User: How can a small protein grip a surface where charged arginines lie among greasy side chains? The target is a bacterial MOSC domain-containing protein.

Target sequence: MYVRELWRYPVKSLRGERLESAALAEEGVPGDRVVHVRQNDRVATARTRHRLLGLDGTTGPDGGVLVNGFPWDDPRAAELIRQAAGPGAEPAWYTGPERFDVLPLLVATDGAIDAFGHDGRRLRPNIVVGGVRGLAERDWPGKVLRIGEALIGVRTLRARCIVTTIDPDDGSQNLDVLRRIHREFDTGLALNCWVAHPGTIRPGDPVELLDPSELDHPLPEPRPGGWIVGAPYLVP

Starting minibinder: MKKPLKDMTDLELNNKLDYVYVLNSDDDGELTNPQAIRDYFSEITPEQAKDVLEYVEDNAKMSSQIEKALA

Backbone model:
């Protein structure tokens, strides 16, 4: 097994960017979901504001977050976000762990993407592991991925939402995508993970699946994700 | 035992509504079993109903189908 793809999503609910390397840290991929959209004192996401998925979130050379090439706090970025999400929508910066819905990393496999039969970008993974046969990833909860010095804890299969129904290129909705996930994958596809030990990873790096008992010490527990303070989506 | 809908968070209610709609609609997004929508709304508070209707406003097709089912 090997690292096939690396992704970062600097702005929550926007398109992400493919990476040549990732310096994995406690927060996952540095710069991941560090900007979000606020609307009516709540977090607005692509779950209800599907057109947000038509905007590009990227990282500039100096680590600044860009919306369609504009700095995230530029009036032009704010206008694009308002056009996509409606009146009162505006970008905001937040780096706490609550910015993630569950955990800092989402890991998918080539075998599961092939079985899924749709574009893997619909799953919004941070890491795609290649060389995985069929649905072998479904046995990975409770295991550890080792990639060089990096250790990645695998918690659970990710419950998928309506965002998977939105085409990543043209924004069209295909409800059958979610029906298939419900019917064929018991609502769960890809893996909620966290960084248990930091390390820089790159496409092509070998990936090892380990039992936690093979480690010299217990893995640190992750900080849980949630919704940003004042949002209706606060996880208890 | 299933958690009563009235005790769910906004996130849980929105996810539940999405699945009720998707599983009871055809490929054109037309409801095939509108009673499933009415059952969902019968199990939540008026405040929760207001919040989920605001949640679906941006999805014109889904919102229209739900309004038809509740009419």
């Amino acid at each position: 097994m090997y690292v096939r793809e690396l992704w970062r999503y600097p702005v929550k609910s926007l398109r992400g960017e493919r990476l040549e390397s990732a310096a994995l840290a406690e927060e996952g991929v540095p710069g991941d979901r560090v900007v979000h959209v606020r609307q009516n004192d709540r977090v607005a996401t692509a779950r209800t504001r599907h057109r947000l998925l038509g905007l590009d979130g990227t990282t500039g050379p100096d680590g600044g977050v860009l919306v369609n090439g504009f700095p995230w706090d530029d009036p032009r970025a704010a206008e694009l976000i308002r056009q996509a999400a409606g009146p009162g929508a505006e970008p905001a910066w937040y780096t706490g762990p609550e910015r993630f819905d569950v955990l800092p990393l989402l890991v998918a496999t080539d075998g599961a993407i092939d079985a899924f039969g749709h574009d893997g970008r619909r799953l919004r993974p941070n890491i795609v592991v290649g060389g995985v046969r069929g649905l072998a990833e479904r046995d990975w909860p409770g295991k550890v991925l080792r990639i060089g010095e990096a250790l990645i804890g695998v918690r659970t299969l990710r419950a998928r939402c309506i965002v998977t129904t939105i085409d990543p290129d043209d924004g069209s909705q295909n409800l059958d995508v979610l029906r298939r996930i419900h019917r064929e994958f018991d609502t769960g596809l890809a893996l909620n993970c966290w960084v248990a030990h930091p390390g820089t990873i790159r496409p092509g790096d070998p990936v090892e699946l380990l039992d936690p008992s093979e480690l010299d010490h217990p893995l640190p527990e992750p900080r849980p994700g949630g919704w940003i303070v004042g949002a209706p989506y606060l996880v208890p | 035992m299933k958690k009563p809908l009235k005790d769910m968070t906004d996130l849980e209610l929105n996810n539940k509504l999405d699945y009720v709609y998707v599983l009871n609609s055809d490929d054109d997004g037309e409801l095939t079993n509108p009673q499933a929508i009415r059952d969902y709304f019968s199990e939540i508070t008026p405040e929760q109903a207001k919040d989920v209707l605001e949640y679906v406003e941006d999805n014109a097709k889904m919102s229209s189908q739900i309004e038809k089912a509740l009419a």

Advisor: It has to cover the nonpolar groups while leaving the charges either paired or in water. All structures and binding effects here are computed predictions; none comes from a laboratory measurement.

User: The first trial puts Tyr19Asn and Tyr55Leu into the binder. Would this variant be preferred over the start?

Advisor: No, the start is predicted to bind better. Binder Tyr19, in helix 1, hydrogen-bonds to the target's Arg160 backbone and lies against Leu178, His182 and Thr187. Binder Tyr55, in helix 3, hydrogen-bonds to target Arg47. Both rings go at once and no reliable pose remains, so neither substitution can be blamed alone.

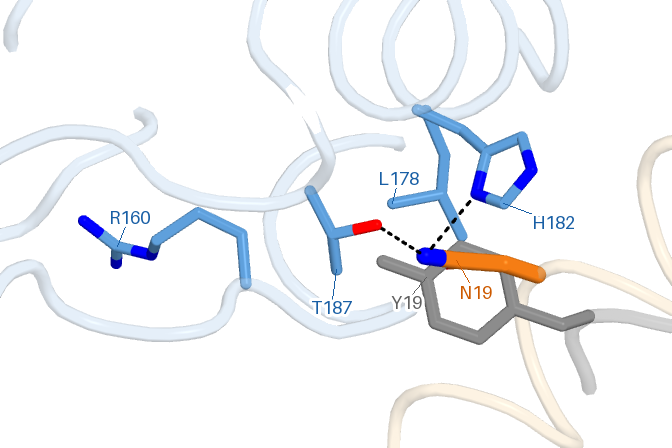
Tyr19Asn, with the old side chain gray, the new one orange, and target Arg160, Leu178, His182 and Thr187 blue. These views use one predicted model apiece and draw its polar contacts as dashes; only those that persist from model to model count as bonds in the text.

User: Is predicted binding diminished in the Gly29Trp variant?

Advisor: Yes, diminished. Binder Gly29 sits in a loop, grazing target Leu175. The variant cannot be placed confidently; perhaps the loop needs glycine's flexibility or lacks room for an indole.

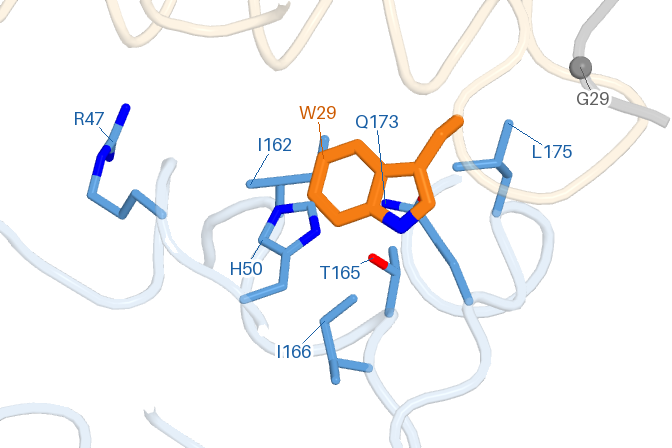
Gly29Trp laid onto the earlier pose, with target residues including Ile162, Gln173 and Leu175.

User: Does modelled binding get worse or better with Leu11Ala and Asn14Leu?

Advisor: Most likely neither. Both original helix 1 residues only skim the target, as does Ala11. Leu14 settles against target Arg47, possibly offsetting that arginine's lost hydrogen bond with binder Asn15 and lost packing with binder Tyr55.

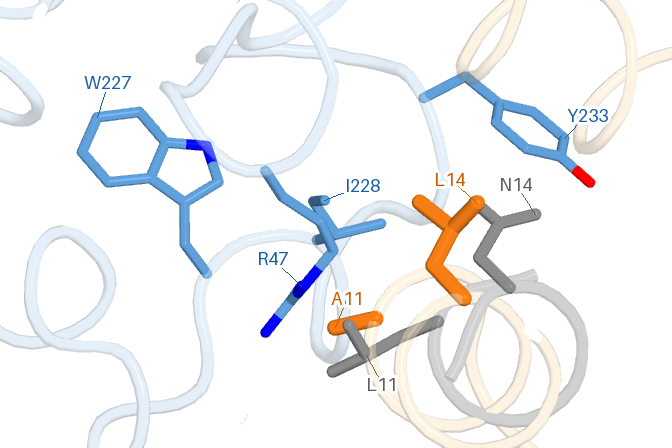
Leu11Ala and Asn14Leu, with target Arg47, Trp227, Ile228 and Tyr233.

User: Does the variant with Val22Glu and Tyr55Met retain less predicted affinity than the running best?

Advisor: Yes, far less. Binder Val22, in helix 1, nestles against target Leu175, Leu178 and Arg179. Burying a carboxylate beside leucines is probably costly, but there is no dependable pose, and binder Tyr55 is lost too.

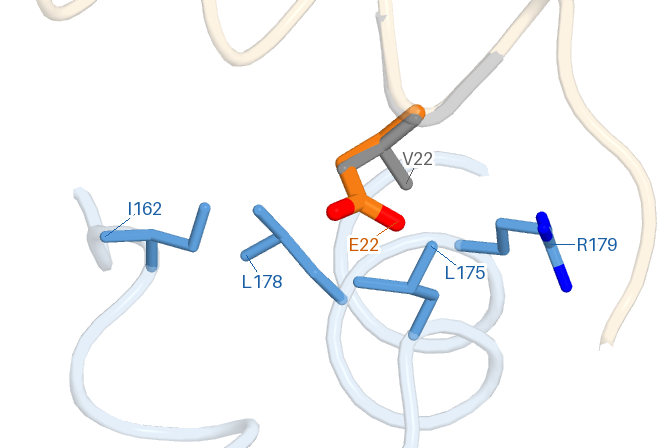
Val22Glu laid onto the earlier pose, with target Ile162, Leu175, Leu178 and Arg179.

User: Would Leu23Ser be preferred over the running best?

Advisor: No, the running best is expected to bind better. Binder Leu23, in helix 1, rests on target His182. The variant's placement is uncertain, but serine is plausibly too small and polar to cover that ring.

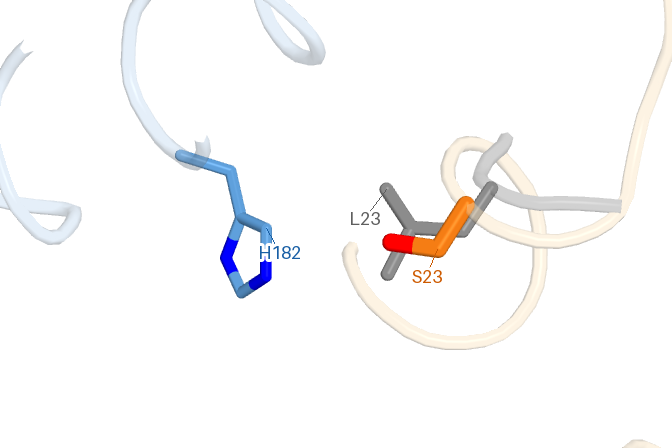
Leu23Ser, with target His182.

User: Is computed binding diminished with Val22Gln and Asp27Tyr?

Advisor: Yes, greatly, and no trustworthy pose emerges. Glutamine brings a polar amide to valine's greasy site, while tyrosine removes the charge through which binder loop residue Asp27 pairs with target Arg179. Either substitution could be responsible.

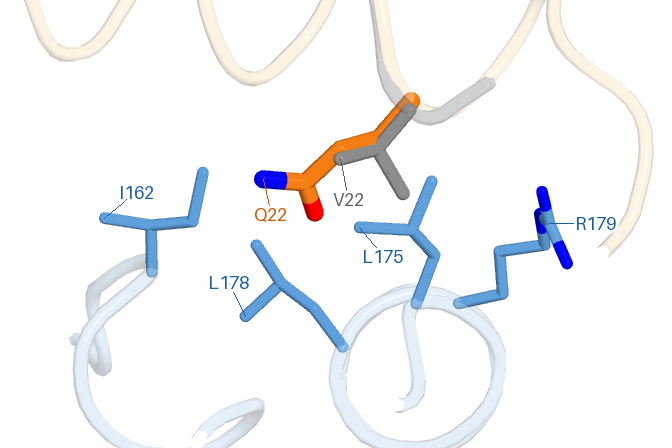
Val22Gln laid onto the earlier pose, with target Ile162, Leu175, Leu178 and Arg179.

User: Do Tyr19Phe and Tyr55Trp make predicted binding worse or better?

Advisor: Most likely neither. Phe19 loses the hydrogen bond to target Arg160 but keeps the ring's packing, suggesting the ring matters more than the hydroxyl. Trp55 leaves target Arg47 and Thr48 for Tyr233, and binder Asp18 gains a hydrogen bond to the target's Ile162 backbone, which may compensate.

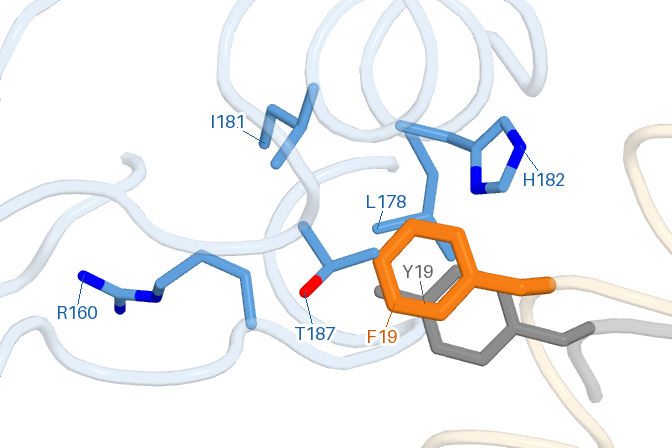
Tyr19Phe, with target Arg160, Leu178, Ile181, His182 and Thr187.

User: Is less affinity expected with Asp10Phe and Leu11Asn?

Advisor: No, about the same. In helix 1, Asp10 has no steady partner, whereas Phe10 meets target Pro232. Position 11 stays peripheral, and binder Asn14 gains a backbone hydrogen bond with target Arg47. These new contacts bring no evident net benefit.

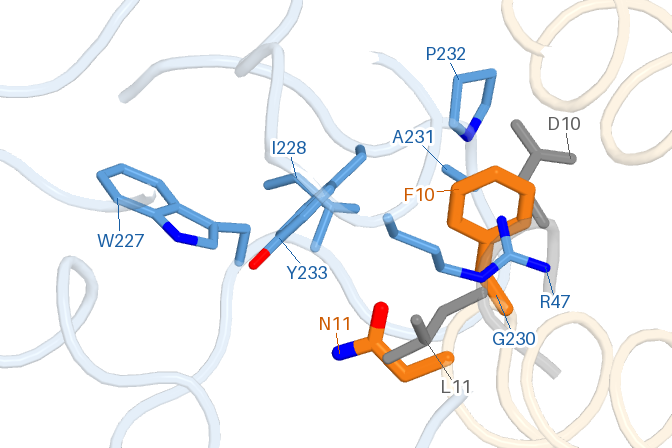
Leu11Asn and Asp10Phe, with target residues including Arg47, Pro232 and Tyr233.

User: Would the variant with Asn14Ser and Asp18Gln be preferred?

Advisor: No; neither it nor the running best is predicted to bind better. Ser14 makes no lasting contact. Gln18, in helix 1, gives up aspartate's salt bridge with target Arg47 but still leans on Ile162, so that bridge seems dispensable here.

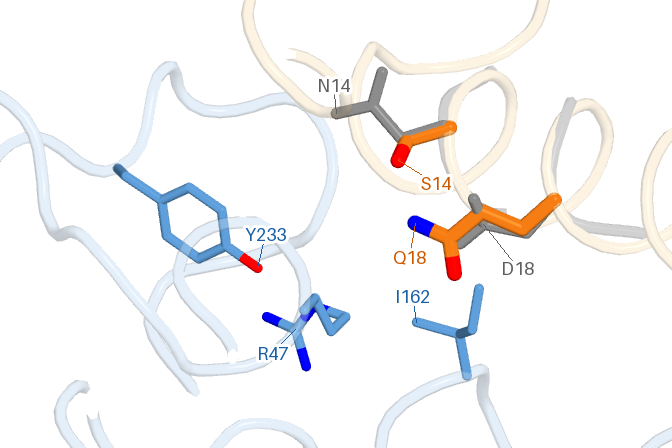
Asp18Gln and Asn14Ser, with target Arg47, Ile162 and Tyr233.

User: Is modelled binding diminished with Asn14Tyr and Val22Trp?

Advisor: Yes, diminished. Tryptophan is hydrophobic but may be too large for valine's place beside target Leu175 and Leu178. With no reliable pose and added bulk at binder position 14, the cause stays open.

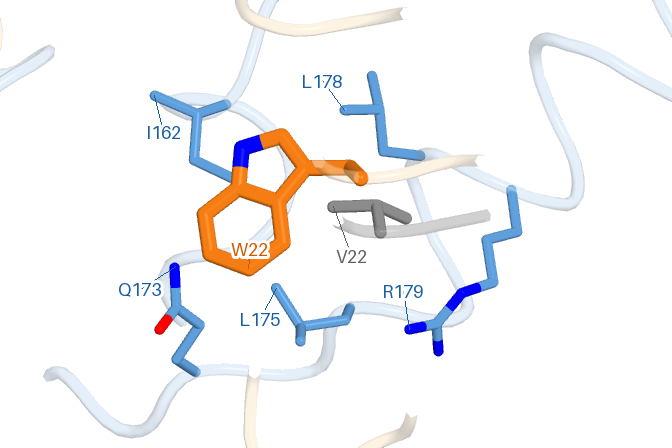
Val22Trp, with target Ile162, Gln173, Leu175, Leu178 and Arg179.

User: Does predicted binding get worse or better with Leu11Lys?

Advisor: Most likely neither, so the start remains the running best. Leu11 only brushes target Arg47 and Pro232, while Lys11 forms a salt bridge with target Asp101. At an interface's edge, such pairing may merely repay the cost of displacing water.

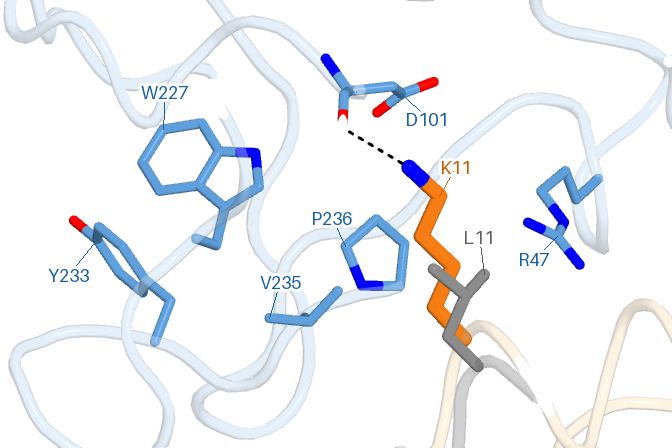
Leu11Lys, with target residues including Arg47, Asp101 and Tyr233.

User: Does the variant with Tyr55Asp and Asp58Met retain less computed affinity?

Advisor: No, it holds more and becomes the running best. In helix 3, Asp55 replaces tyrosine's hydrogen bond to target Arg47 with a salt bridge and adds backbone hydrogen bonds with target Thr48 and Arg49. Asp58 lies against those two residues, whereas Met58 reaches target Arg49, Ala85 and Gly86. Target Arg47 also gains packing from binder Asn14 and loses its bond to binder Asn15. A carboxylate plausibly suits this arginine-bearing loop, but the trial isolates neither substitution.

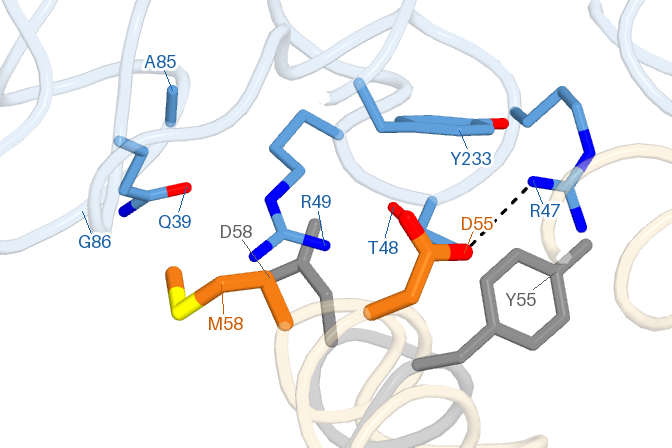
Tyr55Asp and Asp58Met, with target residues including Arg47, Thr48, Arg49, Ala85 and Gly86.

User: Would adding Asn14Asp and Asp27Trp give a variant preferred over this running best?

Advisor: No, the running best is predicted to bind far better. Its Asn14 hydrogen-bonds with target Arg47 and Tyr233, and its Asp27 pairs with target Arg179. The variant has no convincing pose. Both trials replacing Asp27 fare badly, hinting that its charge matters, although each includes another substitution.

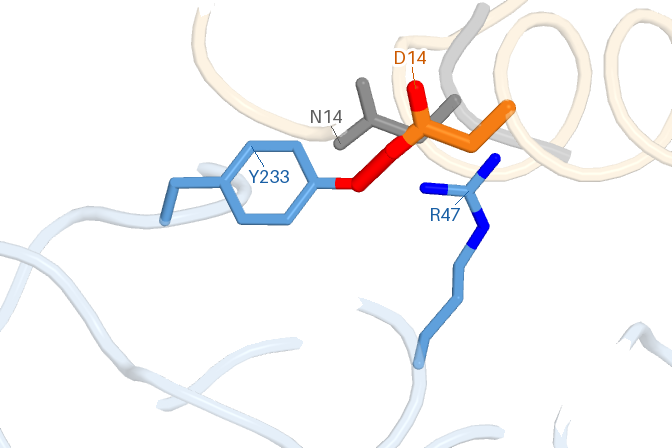
Asn14Asp, with target Arg47 and Tyr233.

User: Is predicted binding diminished in the Met58Gly variant?

Advisor: No, it is enhanced, and Gly58 is carried forward. Methionine's packing disappears, leaving only glancing contact with target Thr48 and Arg49, while binder Tyr19 gains packing against target Arg160. The contacts do not readily explain the gain; removing bulk may let the binder seat better.

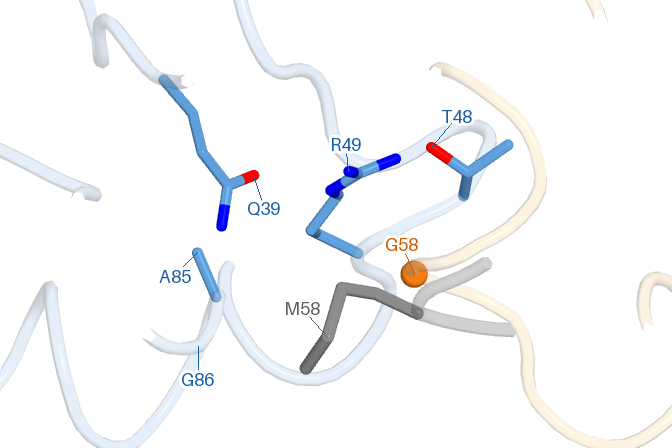
Met58Gly, with target Gln39, Thr48, Arg49, Ala85 and Gly86.

User: Does modelled binding get worse or better with Asp10Phe and Asn15Ile?

Advisor: Far better, most likely, and both are kept. Phe10 trades aspartate's salt bridge with target Arg42, present in the running best, for packing against target Ala231 and Pro232, while binder Glu54 takes up Arg42. Further along helix 1, Asn15 hardly reaches target Cys161, whereas Ile15 rests on target Ala159. Both substitutions plausibly bury nonpolar surface. Asp10Phe also appears in a neutral trial, but with a different partner and background, so Ile15 cannot take sole credit.

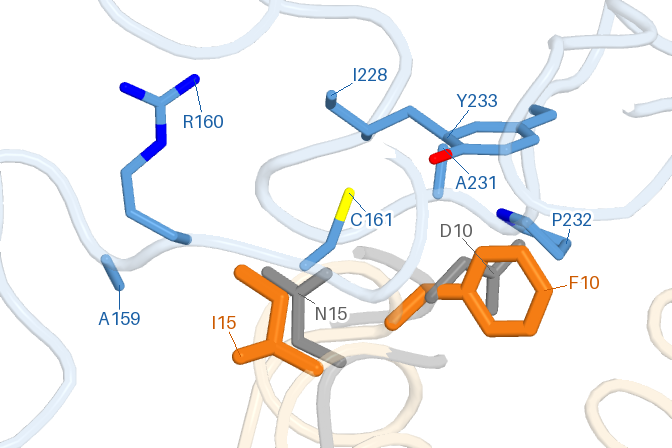
Asp10Phe and Asn15Ile, with target residues including Ala159, Cys161, Ala231 and Pro232.

User: Which design is best overall?

Advisor: The one carrying Asp10Phe, Asn15Ile, Tyr55Asp and Asp58Gly, which is predicted to bind far better than the start.

Its sequence: MKKPLKDMTFLELNIKLDYVYVLNSDDDGELTNPQAIRDYFSEITPEQAKDVLEDVEGNAKMSSQIEKALA

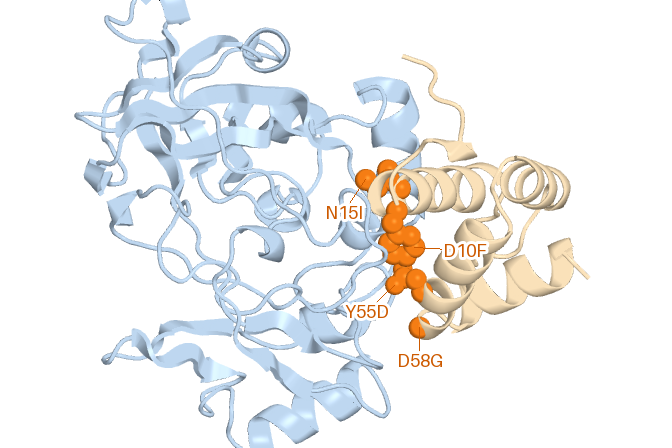
The whole final complex, with the target pale blue, the binder pale orange, and side chains that differ from the start as orange spheres.

User: What does this target want from a binder?

Advisor: The predictions favor a largely nonpolar face on helix 1: Phe10 against target Ala231 and Pro232, Ile15 against target Ala159, an aromatic ring at position 19 and Leu23 against target His182, and compact Val22 among target Ile162, Leu175 and Leu178.

Around that face, they favor carboxylates for the target's arginines: binder Asp27 for Arg179, Asp55 for Arg47 and Arg49, and Asp51 and Glu54 for Arg42, though that pair is never varied. Glycine is preferred at binder positions 29 and 58, while position 11 tolerates varied chemistry.

They argue against small polar residues at binder positions 19 and 23, polar or bulky ones at 22, and aromatics at 27 and 29. The warnings for 19, 22 and 27 are less certain because they rest on paired substitutions.